Researcher: The surface in question lies on ribosomal protein uL23 from Syntrophus aciditrophicus. It spans the N-terminal helix and neighbouring strand, a second helix with its loop, and the C-terminal tail.

The target is: MTELHQIVKRMLVTEKSTLEKDEKNKYYFEVDRRANKIEIRKAVERLLKVTVDDVHVINIKGKKKRTGRIIGKRRDWKKAVVTLAQGNTIDIYHGV

The starting antibody Fv, numbered sequentially along each chain, is: VH: EVQLVESGGGLVQPDGSLRLSCAVSGYSLRGKVYVNWIRQAPGKGLEWVASVARSASPYYNPSVKGRITISRDDSKNTFYLQMNSLRAEDTAVYYCAREGSRLFVISLDVWGQGTLVTVSS VL: DIQLTQSPSSLSASVGDRVTITCRASQSISGFFGNVLNWYQQKPGKAPKLLIYAASTLQSGVPSRFSGSGSGTDFTLTISSLQPEDFATYYCQQVYSVTATFGQGTKVEIK

The two are predicted to dock like this:
């Protein structure tokens, strides 16, 4: 089973995540719902070429959404909060 | 300039052991970038053997798992590949190759010259 | 697990010809961050040299006559105008999984 690119789905970049990046060296990712902390750590270190101190996972419930008489639910997903070792950073928006 | 130099190849008897070295120069060893071992049997294609970095768990090809272990000497900037219970099918040129530093990309952008391992009686 | 099959296994071509080599994966190897397929050139007695990464991105220092394309399961390396120094064996490599695999190689002979 292919793990690396199935495990890390995208990096989450919001104003909140940017502040925690700058203050606490923490980075946020959407990850495969089946992935455990060990798999997430390996994938992030392998793909982003960084050293990871800690991984924390959060299961995010999809919010209910009303469209007329139809009540739907957004997809549940898993968020990983990844703390990088001192001296490690990720900047995928740095130009060029 | 990044350079990788393999050594330690030679003639060895079946079921014997051999330790290969990959000496790395010209880049930081903070454990961010993997070195890969790739082998090529005479007249055959390329086969991935193992991946190693300073700060992360190594990865091994299942075909060699249990017979190969990796160690390193940080003071010499060198990775070692310990090969045990050698078989005729392990005869190959062994290359070490560095992964590039680009995010989300795993590619082998710098290669050593290779070291020949011959397993025969 | 992921098998790569190259076509053809060998070919002969003249200087100036357009050469196309294909690589087919046993499953899709497109990830969220793009296609994870590399191309290498290996000349006799030498180590392989990276030509193309991420299916289509040319490695620094590689002549522009080399190009890569494709996605999913089907990938192509093209040499737009074959030169005498392009006599070599070409390998594709997937890095979608931690168990990286190479294609069996395509030998290009120049008359």
């Amino acid at each position: 089973m292919t793990e690396l690119h199935q495990i890390v789905k995208r990096m989450l970049v919001t104003e909140k995540s940017t502040l925690e990046k700058d203050e606490k060296n923490k980075y946020y990712f959407e990850v495969d719902r089946r992935a455990n902390k060990i798999e997430i750590r390996k994938a992030v270190e392998r793909l982003l070429k960084v050293t990871v101190d800690d991984v924390h996972v959060i299961n995010i419930k999809g919010k209910k959404k009303r469209t007329g008489r139809i009540i739907g639910k957004r997809r549940d997903w898993k968020k990983a909060v990844v703390t990088l070792a001192q001296g490690n950073t990720i900047d995928i928006y740095h130009g060029v | 300039e990044v350079q990788l130099v393999e050594s330690g190849g030679g003639l060895v008897q079946p079921d014997g052991s051999l330790r290969l070295s990959c000496a790395v120069s010209g880049y930081s060893l903070r454990g961010k970038v993997y070195v890969n071992w790739i082998r090529q049997a005479p007249g055959k294609g390329l086969e991935w053997v193992a991946s190693v970095a300073r700060s992360a768990s190594p990865y091994y090809n299942p075909s060699v798992k249990g017979r190969i272990t990796i160690s390193r000497d940080d003071s010499k900037n060198t990775f070692y590949l310990q090969m045990n219970s050698l078989r005729a099918e392990d005869t190959a040129v062994y290359y070490c190759a560095r992964e590039g530093s680009r995010l989300f990309v795993i590619s082998l952008d710098v290669w050593g010259q290779g070291t020949l391992v011959t397993v025969s009686s | 697990d992921i098998q790569l099959t190259q076509s053809p296994s060998s070919l002969s071509a003249s200087v100036g010809d357009r050469v196309t080599i294909t690589c087919r994966a046993s499953q899709s190897i497109s990830g969220f961050f793009g296609n994870v397929l590399n191309w290498y050139q290996q000349k006799p007695g030498k180590a392989p040299k990276l030509l193309i990464y991420a299916a289509s991105t040319l490695q620094s220092g590689v002549p522009s006559r080399f190009s890569g394309s494709g996605s999913g399961t089907d990938f192509t390396l093209t040499i737009s105008s074959l030169q005498p120094e392009d006599f070599a064996t070409y390998y594709c490599q997937q890095v979608y999984s931690v168990t990286a695999t190479f294609g069996q190689g395509t030998k290009v002979e120049i008359k």

Modeller: All structures and effects here come from computation, not experiment. The starting Fv, our first baseline, has no reliably predicted placement on the target.

Researcher: What does heavy G100F + heavy L103D + light F32D do?

Modeller: Predicted binding is reduced. These CDR-H3 and CDR-L1 substitutions leave the placement uncertain, so no contact explains why.

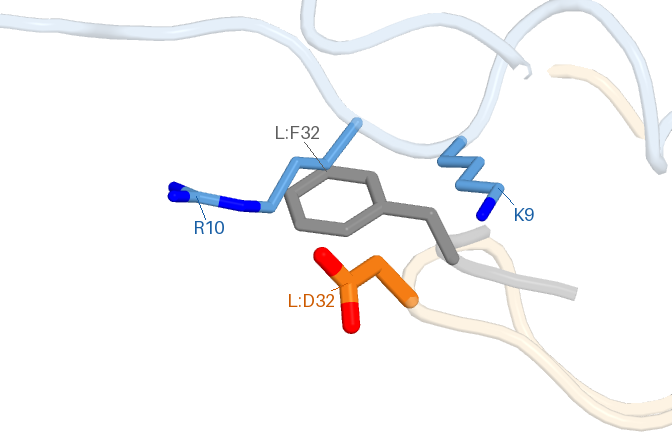
Light F32D near target Lys9 and Arg10, with the old binder laid onto the new pose, the old side chain gray, the new one orange and target residues blue. The close-ups each come from a single predicted structure, whose polar contacts are dashed; a bond that most other predictions lack is treated as absent in the text.

Researcher: And heavy R30T + light V36F, in CDR-H1 and CDR-L1?

Modeller: Predicted binding is essentially unchanged. Removing a charge and adding a ring does not settle the Fv, and the baseline stays.

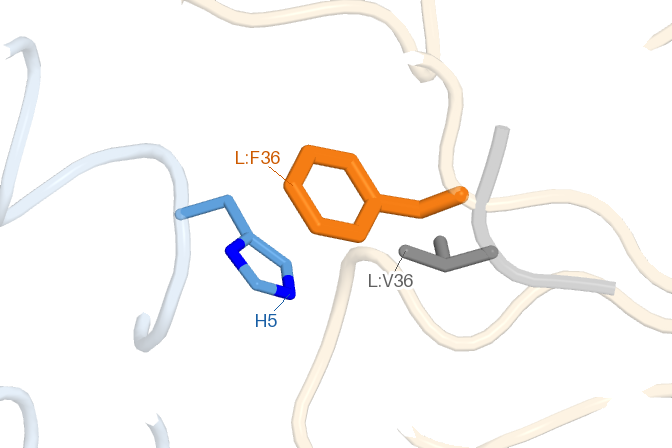
Light V36F with target His5.

Researcher: How about heavy N36D + heavy L103E + light F32Y?

Modeller: They reduce predicted binding. The mutant adds acidic side chains and a hydroxyl, but offers no trustworthy contacts to interpret.

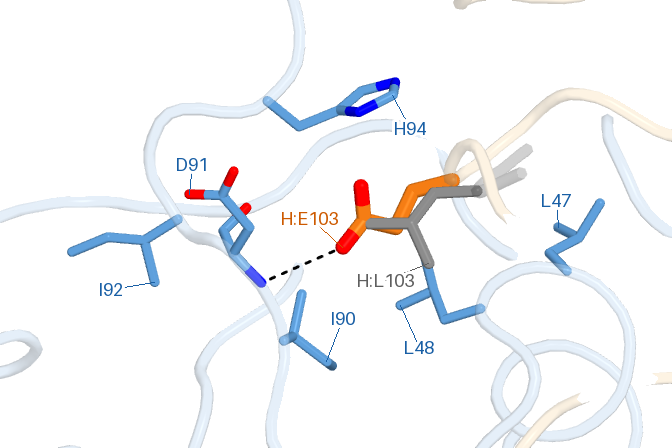
Heavy L103E with target Leu47, Leu48, Ile90 and Ile92.

Researcher: What about heavy G100F + heavy R102L?

Modeller: Predicted binding is reduced with this more hydrophobic CDR-H3, and the placement remains unresolved.

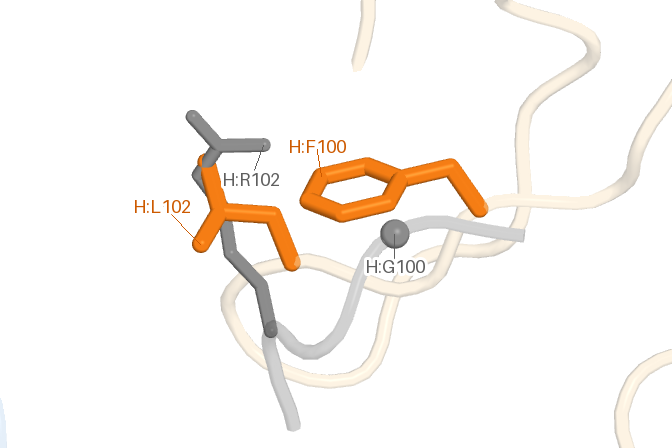
Heavy G100F + heavy R102L, with no target residue close enough to draw.

Researcher: And heavy S57G + heavy S101G + light Y96N?

Modeller: Predicted binding falls. CDR-H2 and CDR-H3 gain flexible glycines and CDR-L3 loses a ring, but without a dependable pose the cause is unknown.

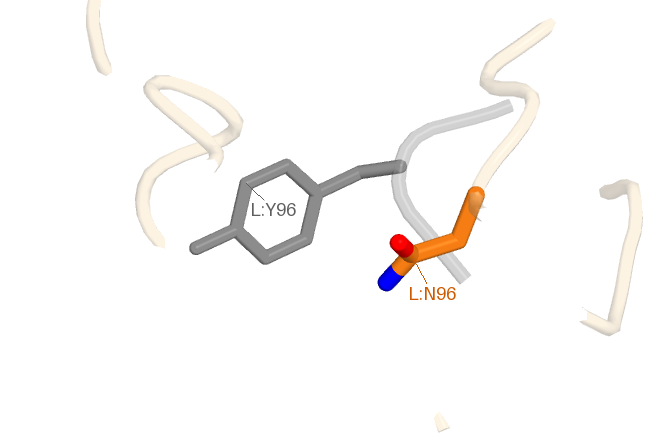
Light Y96N, with the old binder laid onto the new pose and no target residue close enough to draw.

Researcher: What happens with light Y96W?

Modeller: Predicted binding is improved, and a defined pose appears. Light Trp96 rests against target Glu3, His5 and Gln6, while its backbone hydrogen-bonds to that of target Leu4 and His5. The broader indole probably anchors CDR-L3 at the N-terminal helix better than tyrosine does. This mutant becomes the baseline.

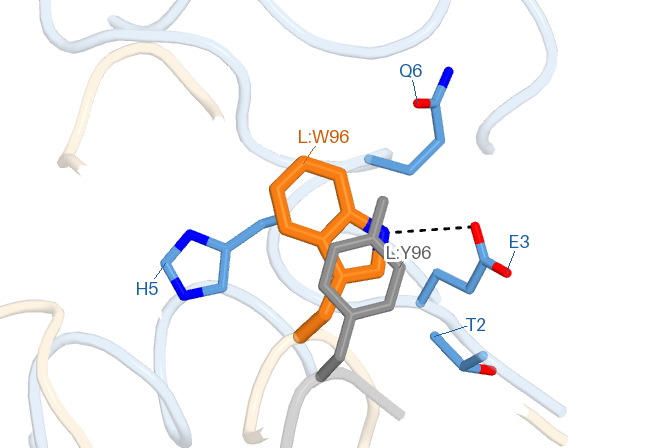
Light Y96W with target Thr2, Glu3, His5 and Gln6.

Researcher: Next is heavy R54Y + heavy S55R + light F33Y.

Modeller: This improves predicted binding, and all three are kept. Light Phe33 lies against target His5, Val8 and Arg10; tyrosine retains Arg10 and hydrogen-bonds to the backbone of target Met11. Heavy Phe104 also gains target Leu47. The CDR-H2 positions make no consistent contact before or after, so the new hydrogen bond is a plausible cause, though it is not isolated.

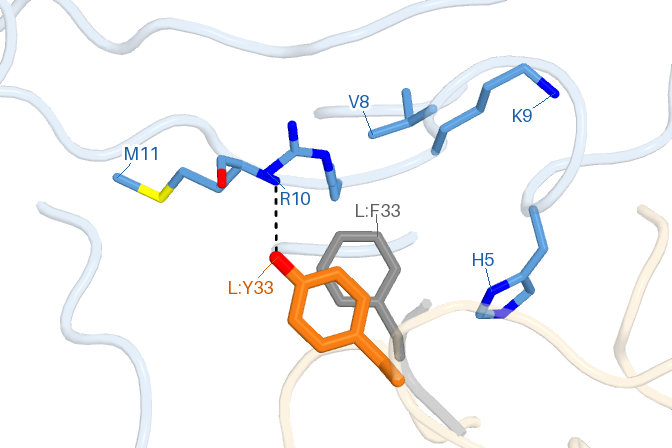
Light F33Y with target His5, Val8, Arg10 and Met11.

Researcher: What does heavy L103W do alone?

Modeller: It reduces predicted binding. Heavy Leu103 touches target Leu48, and tryptophan extends to target Met11 and Gly95 as well. However, light Trp96 loses its backbone hydrogen bond to target His5. The extra bulk may disturb the fit elsewhere, so leucine stays.

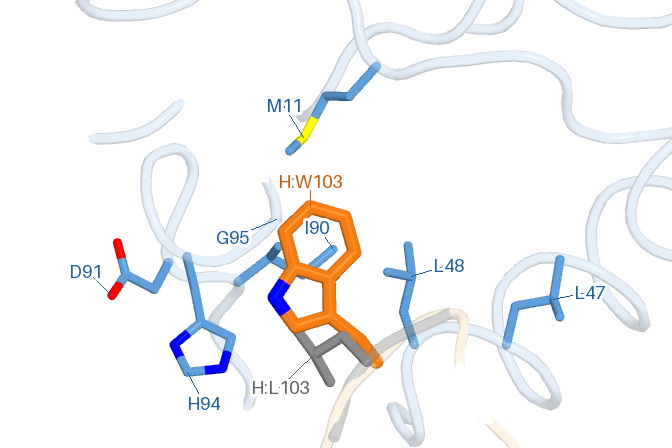
Heavy L103W with target Met11, Leu48 and Gly95.

Researcher: And heavy E99Y + light F32L + light Y33F?

Modeller: Predicted binding is greatly reduced, and the pose becomes unreliable. In the baseline, heavy Glu99 forms salt bridges with target Arg46 and Lys49, both light-chain rings meet target Arg10, and light Tyr33 bonds to the target backbone. The mutant removes the charge, a ring and the hydroxyl together, and any of these could matter.

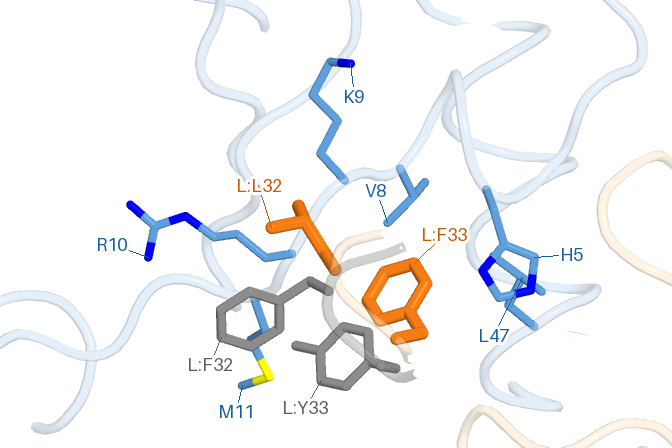
Light F32L + light Y33F with target Val8, Arg10 and Met11, the mutant laid onto the earlier design's pose.

Researcher: How does heavy K32H + light G31T + light V95F fare?

Modeller: Predicted binding improves, giving a new baseline. Heavy His32 keeps lysine's contacts with target Lys49, Val50 and Thr51 and adds a hydrogen bond to the Thr51 backbone. A largely neutral ring may sit more comfortably beside target Lys49 than another positive charge. Light Thr31 reaches target His5, which glycine does not, while light Phe95, like valine, only grazes it. Some hydrogen bonds to target Glu3 are lost, and the credit cannot be divided.

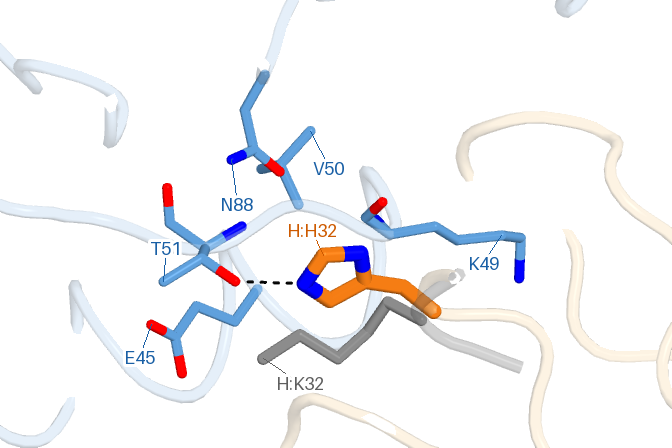
Heavy K32H with target Lys49, Val50 and Thr51.

Researcher: What about light F95R + light S97E, in CDR-L3?

Modeller: The pair reduces predicted binding. Light Arg95 brings positive charge close to target Arg46, which is probably repulsive. Light Glu97 gives up serine's contact with target Glu3, itself acidic, and only brushes target Thr2 and Leu4. Light Trp96 also loses its backbone bond to target Leu4.

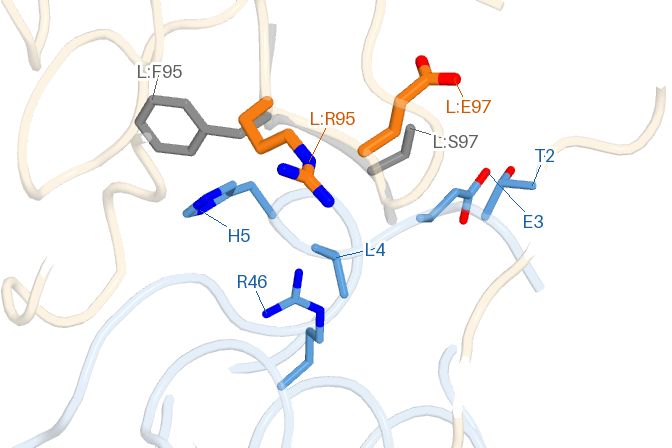
Light F95R + light S97E with target Thr2, Glu3, Leu4 and Arg46.

Researcher: And heavy L103Q + light F32E + light W96H?

Modeller: Predicted binding drops sharply. Heavy Gln103 keeps target Leu48, loses Gly95 and hydrogen-bonds to the target backbone, while light Glu32 still lies against target Arg10. Light His96 hydrogen-bonds to target Glu3 and touches His5, but lacks tryptophan's Gln6 contact and backbone bonds. The new polar contacts apparently do not make up for the loss of nonpolar surface and anchoring.

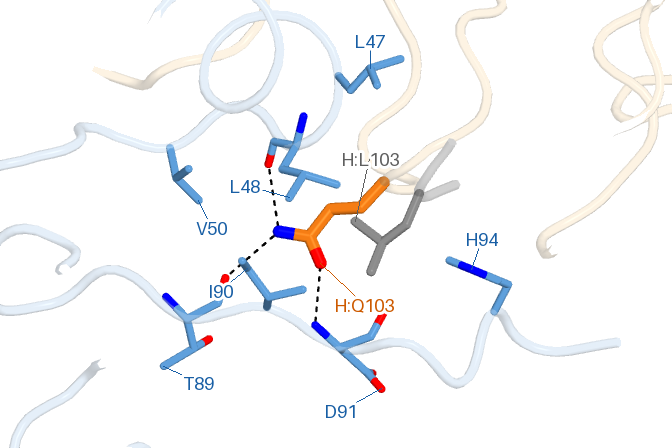
Heavy L103Q with target Leu48, Thr89 and Asp91.

Researcher: What comes of heavy I106L + light F32Y?

Modeller: Predicted binding is improved, and both are carried forward. Heavy Ile106 sits against target Arg46, whereas leucine only skims Arg46, Leu47 and Lys49. Light Tyr32 meets target Arg10 as phenylalanine does. Neither explains much directly, but heavy Glu99 and Leu103 now rest against target Lys49, and heavy Phe104 gains target Val8. CDR-H3 may be seated better, despite some lost contacts.

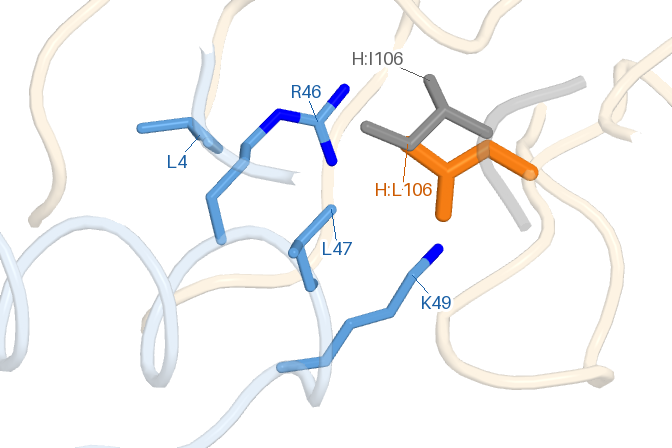
Heavy I106L with target Arg46, Leu47 and Lys49.

Researcher: How about heavy Y34D + heavy L103W?

Modeller: Predicted binding is about the same, so the baseline stands. The pose shifts, and heavy Asp34 trades tyrosine's contact with target Arg46 for a salt bridge to target Lys49. Heavy Trp103 loses Lys49 but spreads over target Met11 and the tail, hydrogen-bonding to His94. Heavy Tyr59 leaves target Arg46 and heavy Phe104 leaves target His5, so gains and losses seem to cancel.

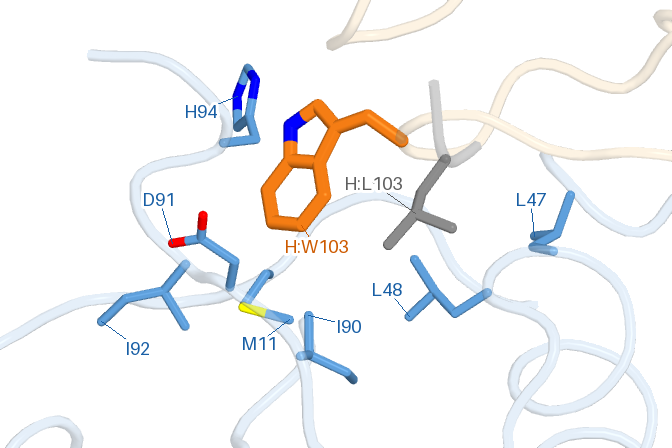
Heavy L103W with target Met11, Leu48, Ile92 and His94.

Researcher: And heavy Y34E + heavy Y59Q + heavy E99Y?

Modeller: There is a large reduction in predicted binding, with a shifted pose. Heavy Glu34 forms a salt bridge with target Arg46 in place of the ring contact, but heavy Gln59 loses tyrosine's hold on target Lys42 and Arg46. Heavy Tyr99 hydrogen-bonds to the Arg46 backbone and still touches target Lys49, yet cannot pair with either charge. Acid and rings do not appear interchangeable around this basic patch.

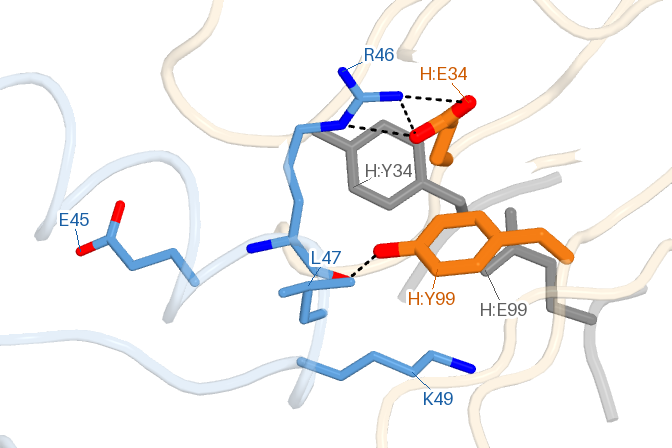
Heavy Y34E + heavy E99Y with target Arg46 and Lys49.

Researcher: What about heavy L103W + light T99S?

Modeller: Predicted binding is strongly reduced. Heavy Trp103 keeps target Leu48 and reaches His94, but loses leucine's contacts with target Lys49 and Ile92. Light Tyr33 also loses target Ile92 and Tyr93. Light residue 99 has no consistent contact either way, though an indirect effect is possible. Tryptophan may reshape the fit around the tail, and no mutant carrying it at heavy 103 beats its baseline.

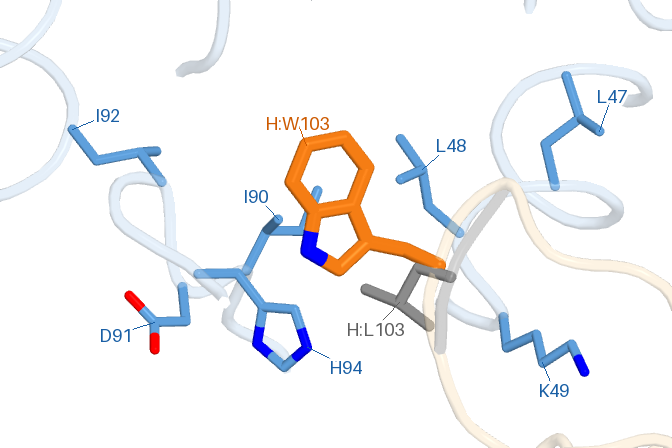
Heavy L103W with target Leu48, Lys49, Ile92 and His94.

Researcher: Which design is best overall?

Modeller: The one combining heavy K32H + R54Y + S55R + I106L with light G31T + F32Y + F33Y + V95F + Y96W. Its predicted binding is greatly improved over the start, and its interface is modelled with confidence.

Its sequence is: VH: EVQLVESGGGLVQPDGSLRLSCAVSGYSLRGHVYVNWIRQAPGKGLEWVASVAYRASPYYNPSVKGRITISRDDSKNTFYLQMNSLRAEDTAVYYCAREGSRLFVLSLDVWGQGTLVTVSS VL: DIQLTQSPSSLSASVGDRVTITCRASQSISTYYGNVLNWYQQKPGKAPKLLIYAASTLQSGVPSRFSGSGSGTDFTLTISSLQPEDFATYYCQQFWSVTATFGQGTKVEIK

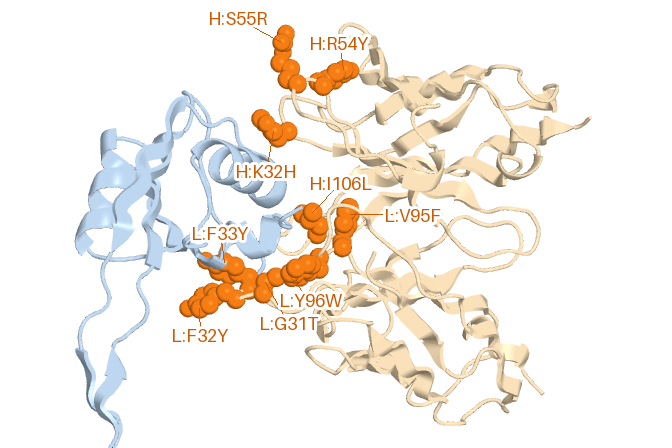
The final complex, with the target pale blue, the binder pale orange and side chains that differ from the start as orange spheres.

Researcher: What does this target want from a binder?

Modeller: The predictions favor tryptophan at light 96 against target Glu3, His5 and Gln6, the only improvement traced to a single substitution. They favor aromatics at light 32 and 33 beside target Arg10, with Tyr33 bonding to the Met11 backbone. The target's hydrophobic patch of Val8, Leu47, Leu48 and Ile92 suits heavy Phe104 and a moderately sized heavy Leu103. Its basic patch of Lys42, Arg46 and Lys49 suits an acid at heavy 99 flanked by heavy Tyr34 and Tyr59, with heavy His32 hydrogen-bonding to target Thr51.

They disfavor tryptophan at heavy 103. With less certainty, because these substitutions come in groups, they also disfavor polar residues there, a smaller side chain at light 96, losing heavy Glu99, and placing like charges near target Arg46 or Glu3.